# Antibody edits against a Methylophilus PEP-CTERM protein

Our target is an FxDxF family PEP-CTERM protein from Methylophilus.

Target sequence: MKLAKKMTVLSALLMSSVFAVNANAATFSVSSTEYLFNPGMFFEQLNFSISEASVVSYSFSGLTGSYSLFVPALTDTAVPANTFASGTLLSAGNYSFNIFGNLNSASGQFTYTLSAVTAAVPEPQTTGMMALGLGLMGLISRRKKQ

Starting antibody Fv, with each chain numbered sequentially: VH: QVQLQQSGADLVRPGASVKLSCTASGFTFANNLMHWVKQRPEQGLEWIGRIYPGGSFIKYAPKFQDKATLTADTSSNTAYLQLSSLTSEDTAVYYCGRGGGLDSWGQGTTLTVSS VL: DIVMTQSQKLMSTSVGDRVSITCKASQIVDFLLAWYQQKPGQSPKPLIYLATTRHTGVPDRFTGSGSGTDFTLTINNVQSDDLADYFCLQFKHKPYTFGAGTKLELK

Modelled complex:
């Protein structure tokens, strides 16, 4: 057991518009809906780069289906041990957004949002721009499936 | 610096099999998707499939499901594309690429299938 | 399979001009679109990913725009070094599919 630890940043979603100062050199905010048509394990990855230190956040909505594993993470593409929670201030560099999961139902879907906001203005305190990784408790079970 | 070094050009006969390689450096191979793409002048670019080396997650385009076999060796940071039952339609340049959106490409391997 | 249509196969231009290359998806691909540059005898070079974001080292004169199904690569102040084939990739739906390309040449 174990490992998948879950991510419980559900409580951080609040005043993101106040923190996301539009006067900053904004980077990006992207959203997509993933459709799953078969039970089993799945993996999705988006690579992206940021040119300045940025707060990188992800969130999920519209989940349907039953999942025994749903583990989102941000990783540094150059350093295997470095994973980051949603809402982490990341230095300029190259990153991946990864979603690892196992669908138990016949079908499922989820919408994700990935955003990066340049942190040129000092953050006075946490505002609710943090997205949350949602996941059932991490049951780590790996299988080839598609 | 991310680099994808592909095996050299190959000339093979119809009906044979071939295994092309793509050796990665400058990033964590096990944690990055590796893709294969076929390019022919009149047919353009075609995605063959992808593999996640750290966990054996493989996805093929339906057109290539009976033609191609993707494997990876994390100890040598090398992805492989095996093509079976070769015909003249398999003559092409084959590229490997990295990441969810193919953000890095190898130099390409020219495969010629000729009798 | 999603068809990616680049309606112009060949575009002639002059140094200093602004050129817009279009790519249309047969289904919604949201923002999961990339642009590549390819010169003869070379592998594709990534220009734009996530529809609008430039890869590291790509000059500011290259701009990606659009979302959903209609996408545009704009090259401002065209340079002679920009003569190449340009094509898009959608990576939302499997199999991933490429546009047939637009060749940019000087008059």
């Amino acid at each position: 057991m174990k490992l998948a630890k879950k991510m419980t940043v559900l409580s951080a979603l609040l005043m993101s518009s106040v923190f996301a100062v539009n006067a900053n050199a904004a980077t990006f905010s992207v959203s997509s809906t993933e459709y799953l048509f078969n039970p089993g394990m799945f993996f999705e990855q988006l690579n992206f780069s940021i040119s300045e230190a940025s707060v990188v956040s992800y969130s999920f909505s519209g989940l349907t289906g039953s999942y025994s594993l749903f583990v989102p993470a941000l990783t540094d593409t150059a350093v295997p041990a470095n994973t980051f929670a949603s809402g982490t201030l990341l230095s300029a560099g190259n990153y991946s957004f990864n979603i690892f999961g196992n669908l138990n139902s016949a079908s499922g879907q989820f919408t994700y949002t990935l955003s990066a906001v340049t942190a040129a203005v000092p953050e006075p305190q946490t505002t609710g721009m943090m997205a949350l990784g949602l996941g059932l408790m991490g049951l780590i079970s790996r299988r080839k499936k598609q | 610096q991310v680099q994808l070094q592909q095996s050299g050009a190959d000339l093979v006969r119809p009906g044979a099999s071939v295994k092309l390689s793509c050796t990665a450096s400058g990033f964590t191979f096990a944690n990055n998707l590796m893709h294969w793409v076929k390019q022919r002048p009149e047919q353009g670019l075609e995605w063959i499939g992808r593999i996640y080396p750290g966990g054996s997650f493989i996805k093929y385009a339906p057109k290539f499901q009976d033609k191609a076999t993707l494997t990876a060796d994390t100890s040598s940071n090398t992805a492989y594309l095996q093509l079976s039952s070769l015909t003249s339609e398999d003559t092409a340049v084959y590229y490997c690429g990295r990441g969810g959106g193919l953000d890095s490409w190898g130099q390409g391997t020219t495969l010629t299938v000729s009798s | 399979d999603i068809v990616m249509t680049q309606s112009q196969k060949l575009m002639s231009t002059s140094v200093g001009d602004r050129v817009s290359i279009t790519c249309k998806a047969s289904q919604i691909v949201d923002f999961l679109l990339a642009w590549y540059q390819q010169k003869p005898g070379q592998s594709p070079k990534p220009l734009i990913y996530l529809a609008t974001t430039r890869h590291t080292g790509v000059p500011d004169r290259f701009t990606g725009s659009g979302s959903g199904t209609d996408f545009t690569l704009t090259i401002n102040n065209v340079q002679s070094d920009d003569l190449a084939d340009y094509f898009c990739l959608q990576f939302k739906h499997k199999p991933y599919t490429f546009g047939a390309g637009t060749k940019l040449e000087l008059k």

Every structure and binding effect you will meet here is predicted by computation, and none is measured.

## The heavy-chain loops and the strand through target Q45

Let's begin with heavy N31M/F57L. If I had to sum up the prediction in a word, it'd be better. Heavy M31 keeps the backbone hydrogen bond that N31 makes to target Q45. Heavy F57 lies against target M41, F43 and F100, while the smaller leucine meets M41 and F42, still a hydrophobic patch.

Elsewhere, light Y49 and T56 gain hydrogen bonds to target S49 and N94, respectively, and light K94 gains a salt bridge with target E34. Heavy T28 loses its hydrogen bonds to target T77 and A78. We can't credit either edit alone, so both go forward as the running best.

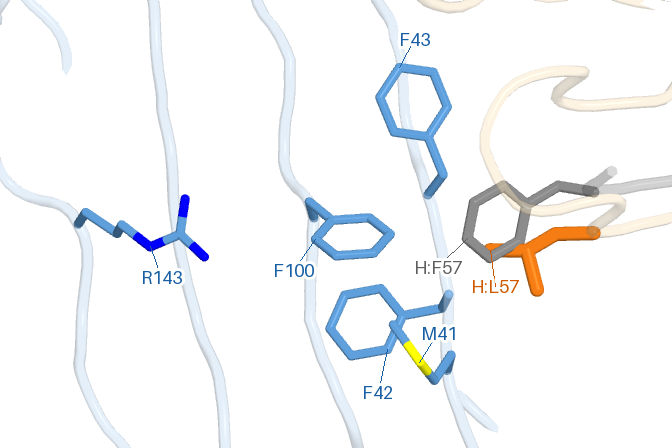
Heavy F57L, with the old side chain in gray, the new one in orange, and target residues including M41, F42, F43 and F100 in blue. Dashes in these pictures mark polar contacts in a single prediction; the description keeps to bonds found in a majority of the models.

The heavy G100N variant should bind much less tightly than the running best. This CDR-H3 glycine uses its backbone to hydrogen-bond with target Q45 and N47. Asparagine contacts only Q45, heavy D103 leaves target N47, and light D30 loses its hydrogen bond to target S32. I infer that the loop needs glycine's small size or flexibility to sit this close.

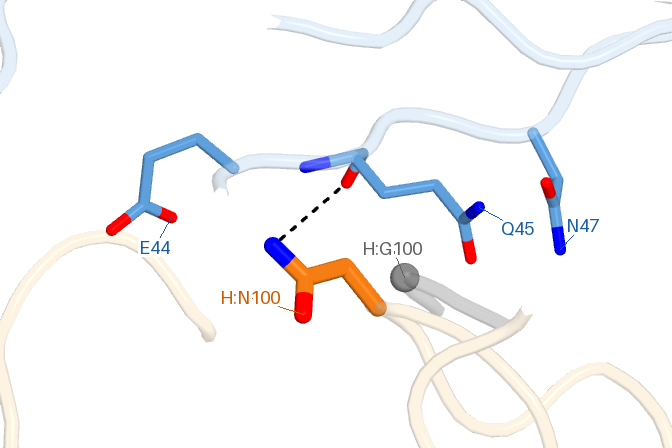
Heavy G100N beside target E44, Q45 and N47.

Heavy L102F weakens predicted binding. Neither side chain makes steady contact with the target, yet heavy D103 leaves target N47, and light D30 and T56 lose their hydrogen bonds. The larger ring may disturb how CDR-H3 is seated, though the contacts offer no direct explanation.

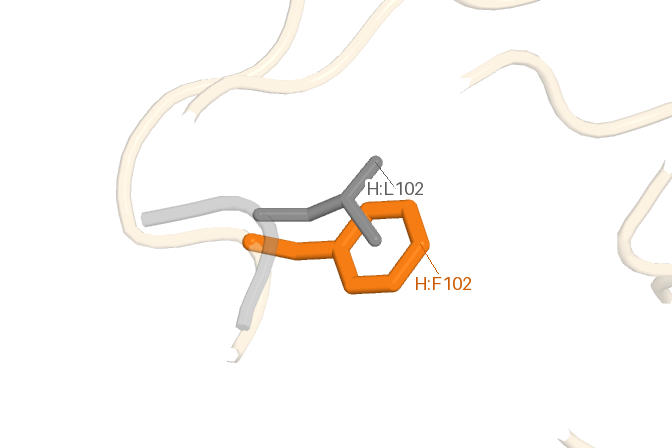
Heavy L102F, with no target residue close enough to draw.

For heavy G100N/light H55A, the computed change in binding is a large decrease. Heavy N100 again keeps target Q45 and gives up N47. Light position 55 has no steady target contact as histidine or alanine. Since G100N fares about as poorly alone, it is probably the cause.

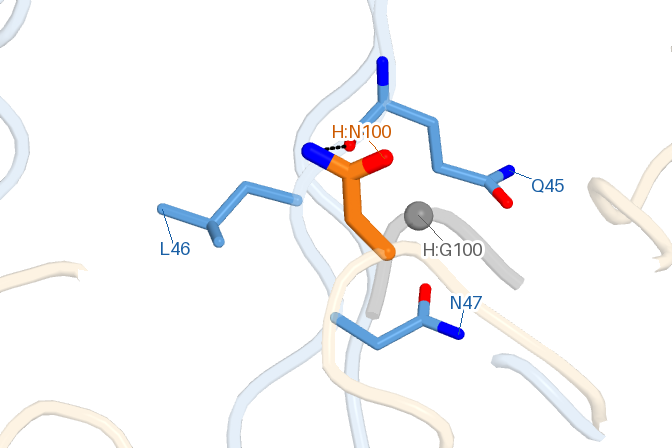
Heavy G100N near target Q45, L46 and N47.

My summary of the prediction for heavy R50Y would be much worse. The CDR-H2 arginine forms a salt bridge with target E44 and a hydrogen bond to the backbone of target F43. Tyrosine has no charge to offer and merely grazes F43. Light K94 also loses its salt bridge with target E34. A long, positive side chain seems to be what this spot needs.

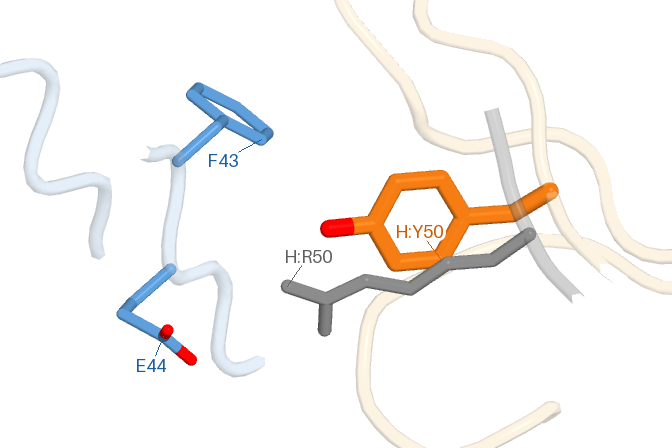
Heavy R50Y beside target F43 and E44.

## CDR-H3 and the light chain around target L46

The heavy G100N/light F91D variant should bind less tightly than the running best. This time heavy N100 rests against target L46 and N47 and hydrogen-bonds to the N47 backbone, giving up Q45. Light F91 only brushes target L46, and aspartate makes no steady contact. The drop is milder than with G100N alone, so perhaps removing the ring gives the asparagine room.

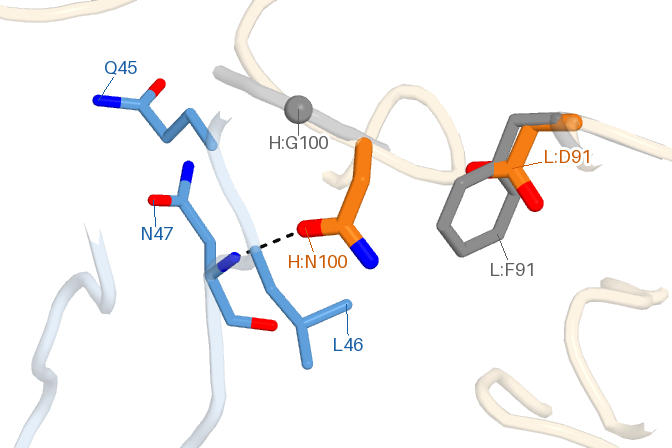
Heavy G100N and light F91D with target Q45, L46 and N47.

Light L32M/K92L sharply weakens modelled binding. Methionine meets target L46 more firmly than light L32 does. But light K92 hydrogen-bonds to target S32 and the T33 backbone, and leucine can only lean against S32. Light D30 and F31 lose their hold on that serine too. I suspect the missing hydrogen bonds, although this variant doesn't separate the edits.

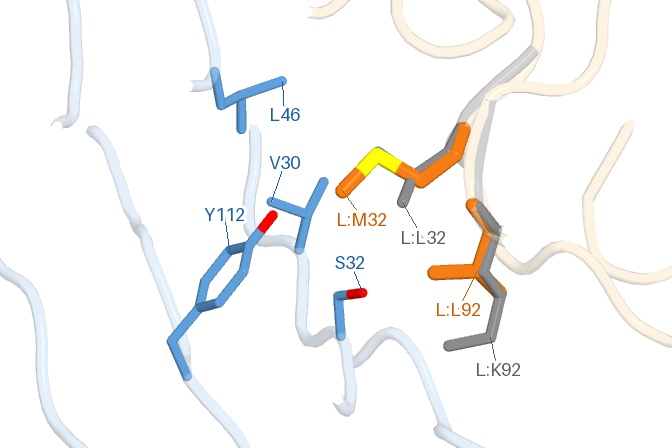
Light L32M/K92L with target V30, S32, L46 and Y112, the old binder laid onto the new pose.

## The CDR1 loops of both chains

For heavy G26L, the computed change in binding is essentially none. The glycine just skims target T77, and leucine makes no steady contact. This position probably lies too far out for the extra bulk to matter, and the running best stays as it is.

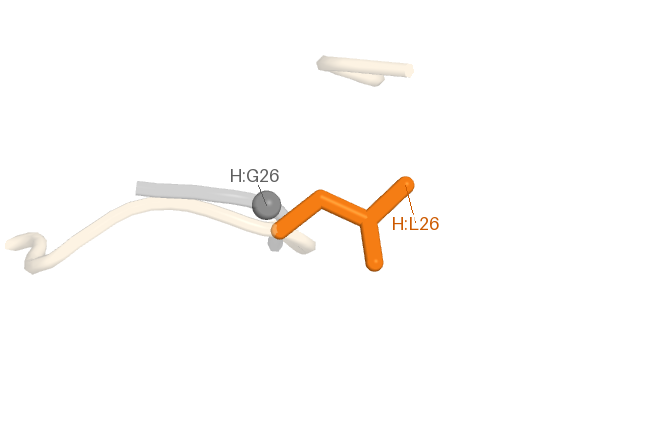
Heavy G26L, with no target residue near enough to be shown.

If I had to sum up heavy L33M/light F31Y, I'd say much worse in the model. Heavy M33 preserves the leucine's contacts with target F43 and Q45. Light F31, however, spreads across target V30, S31, S32, L46 and Y112, and tyrosine retains only V30. The added hydroxyl may not fit that snug, partly hydrophobic site, but we can't exclude a cost from the methionine.

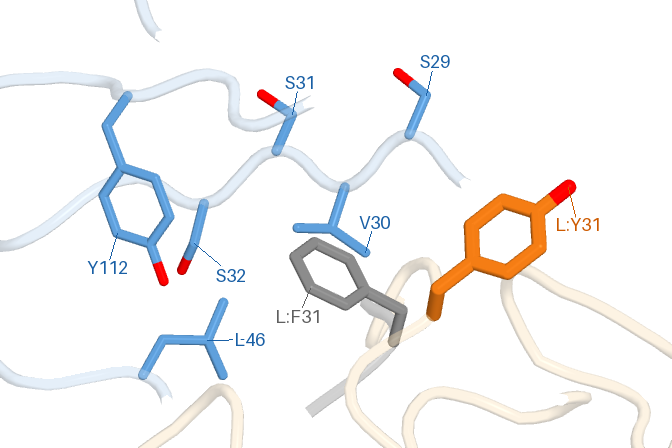
Light F31Y among target V30, S31, S32, L46 and Y112.

The heavy T28N variant should bind more tightly than the running best. Threonine rests on P80 in a target loop, whereas asparagine reaches the neighboring A81. Heavy M31 picks up target T75 and heavy L57 picks up target F100, while light T56 loses its hydrogen bond to target N94. The asparagine forms no hydrogen bond with the target, so the benefit may come from better seating of nearby residues. T28N joins the running best.

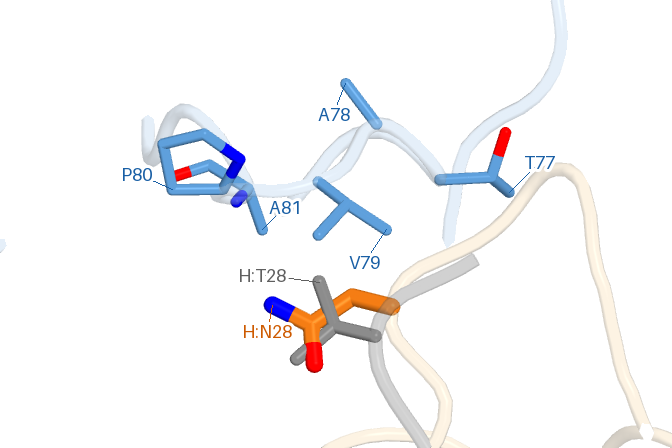
Heavy T28N beside the target stretch from T77 to A81.

## The heavy-chain loops from target M41 to V79

Heavy L57Q greatly weakens predicted binding. Leucine sits against target M41, F42 and F100, and a polar amide plausibly suits that oily surface poorly. The variant yields no reliable bound structure, so I can't tell you where the glutamine goes.

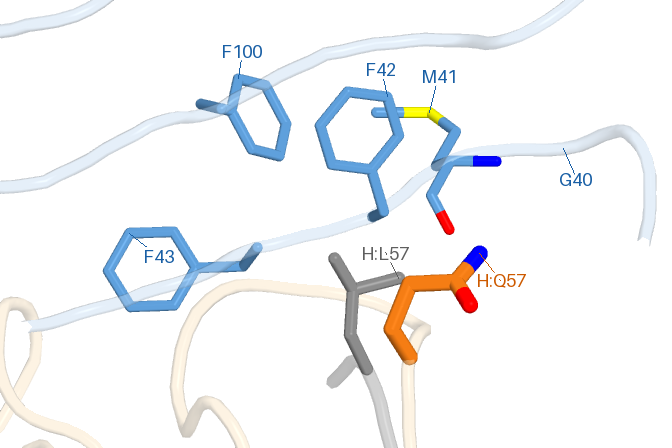
Heavy L57Q with target M41, F42, F43 and F100, the variant laid onto the earlier design's pose.

For heavy G100N on the updated running best, the computed change in binding is a large decrease. The glycine's backbone hydrogen bond to target N47 gives way to a bond with the Q45 backbone. Heavy M31 leaves target T75, and light D30 leaves target S32. Again, a side chain here seems to unsettle both chains.

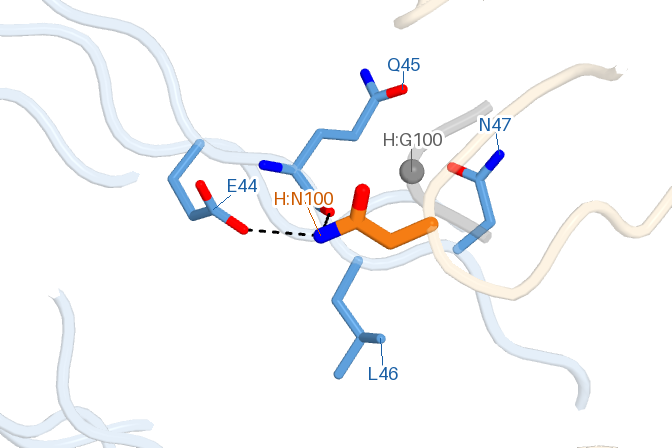
Heavy G100N alongside target E44, Q45, L46 and N47.

In a word, the prediction for heavy F27L is better. Phenylalanine lightly touches target T77, A78 and V79, and leucine just as lightly touches T77 and V79. Those contacts don't explain the gain, though a smaller hydrophobic residue might let CDR-H1 settle more comfortably. We carry F27L into the running best.

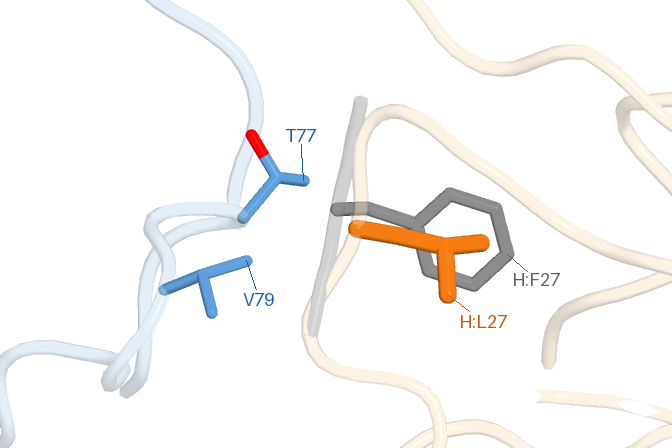
Heavy F27L near target T77 and V79.

## Target F43 and the strand through S32

The heavy L33D variant should bind far less tightly than the running best. Aspartate keeps the leucine's contacts with target F43 and Q45, including the backbone hydrogen bond. But it puts a charge against an aromatic ring, where shedding water is probably costly. Light F31 also slips off target S31 and S32, and a new hydrogen bond from heavy D103 to target N47 doesn't compensate.

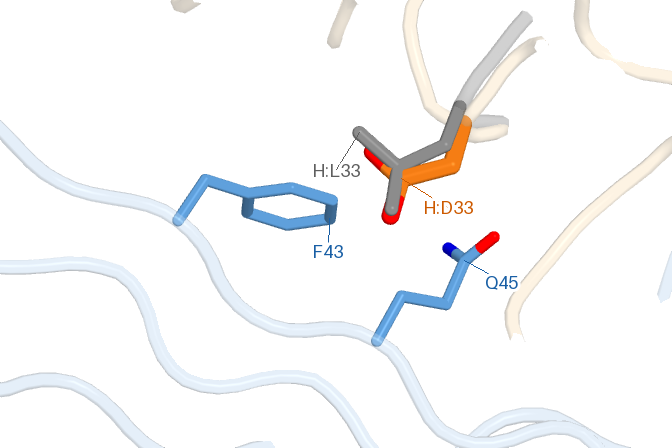
Heavy L33D beside target F43 and Q45.

Light D30S weakens predicted binding. Aspartate lies against target S32 and hydrogen-bonds to it, while the shorter serine only grazes target S31. Next door, light F31 loses target S31, S32 and L46. I read this as the aspartate helping to hold its aromatic neighbor in place.

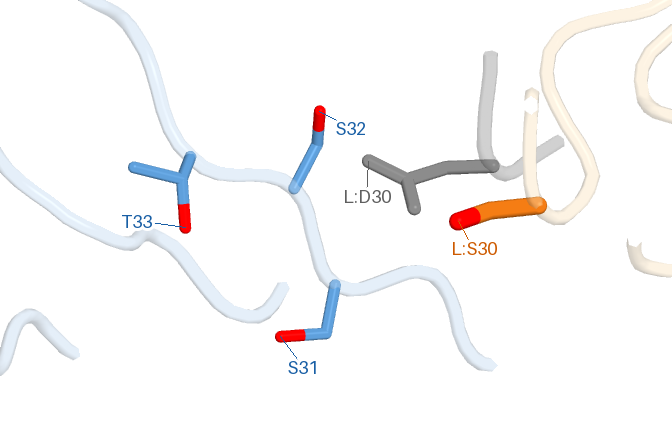
Light D30S with target S31, S32 and T33.

For heavy Y52V, the computed change in binding is a large decrease. Tyrosine spans target F43 and F100, but valine reaches only F43. Heavy R50 also loses its salt bridge with target E44, and heavy L57 leaves target F42. The ring appears both to cover the aromatic patch and to support its CDR-H2 neighbors.

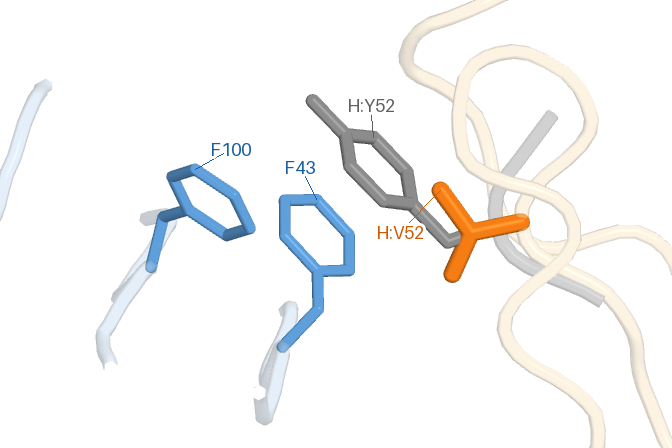
Heavy Y52V beside target F43 and F100.

## What this target asks of a binder

The best design overall carries heavy F27L/T28N/N31M/F57L and the original light chain. It is predicted to bind far better than the start, with a confidently modelled interface.

Its sequence: VH: QVQLQQSGADLVRPGASVKLSCTASGLNFAMNLMHWVKQRPEQGLEWIGRIYPGGSLIKYAPKFQDKATLTADTSSNTAYLQLSSLTSEDTAVYYCGRGGGLDSWGQGTTLTVSS VL: DIVMTQSQKLMSTSVGDRVSITCKASQIVDFLLAWYQQKPGQSPKPLIYLATTRHTGVPDRFTGSGSGTDFTLTINNVQSDDLADYFCLQFKHKPYTFGAGTKLELK

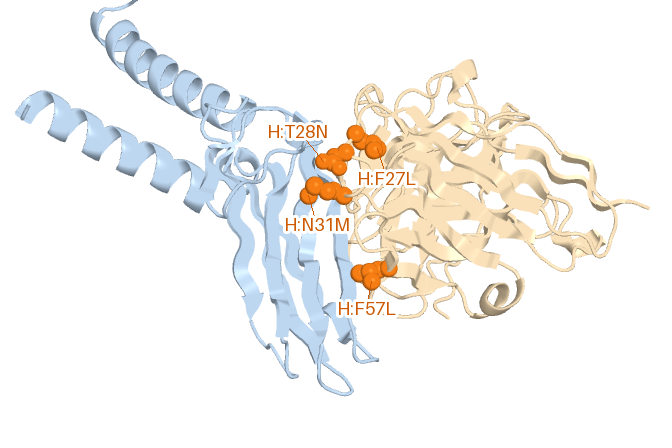
The whole final complex, with the target in pale blue, the binder in pale orange and the side chains that differ from the start as orange spheres.

The predictions favor hydrophobic cover for target M41, F42, F43 and F100, supplied by leucines at heavy 33 and 57 and a tyrosine ring at heavy 52. They favor positive partners for the glutamates: heavy R50 for target E44, and light K94 for target E34 and E44. Along the target strand, heavy 31 and 33 bond to Q45 through their backbones, as heavy G100 does to N47.

On the light chain, the favored arrangement has D30 and K92 hydrogen-bonding to target S32, F31 lying across target V30, L46 and Y112, and Y49 meeting target F48 and S49. At the rim, near target T77 to A81, the predictions prefer heavy L27 and N28.

They argue against polar or charged replacements for the leucines on the hydrophobic patch, shrinking heavy Y52 or light D30, and removing the charge at heavy 50. They also disfavor added bulk in CDR-H3, especially asparagine in place of heavy G100.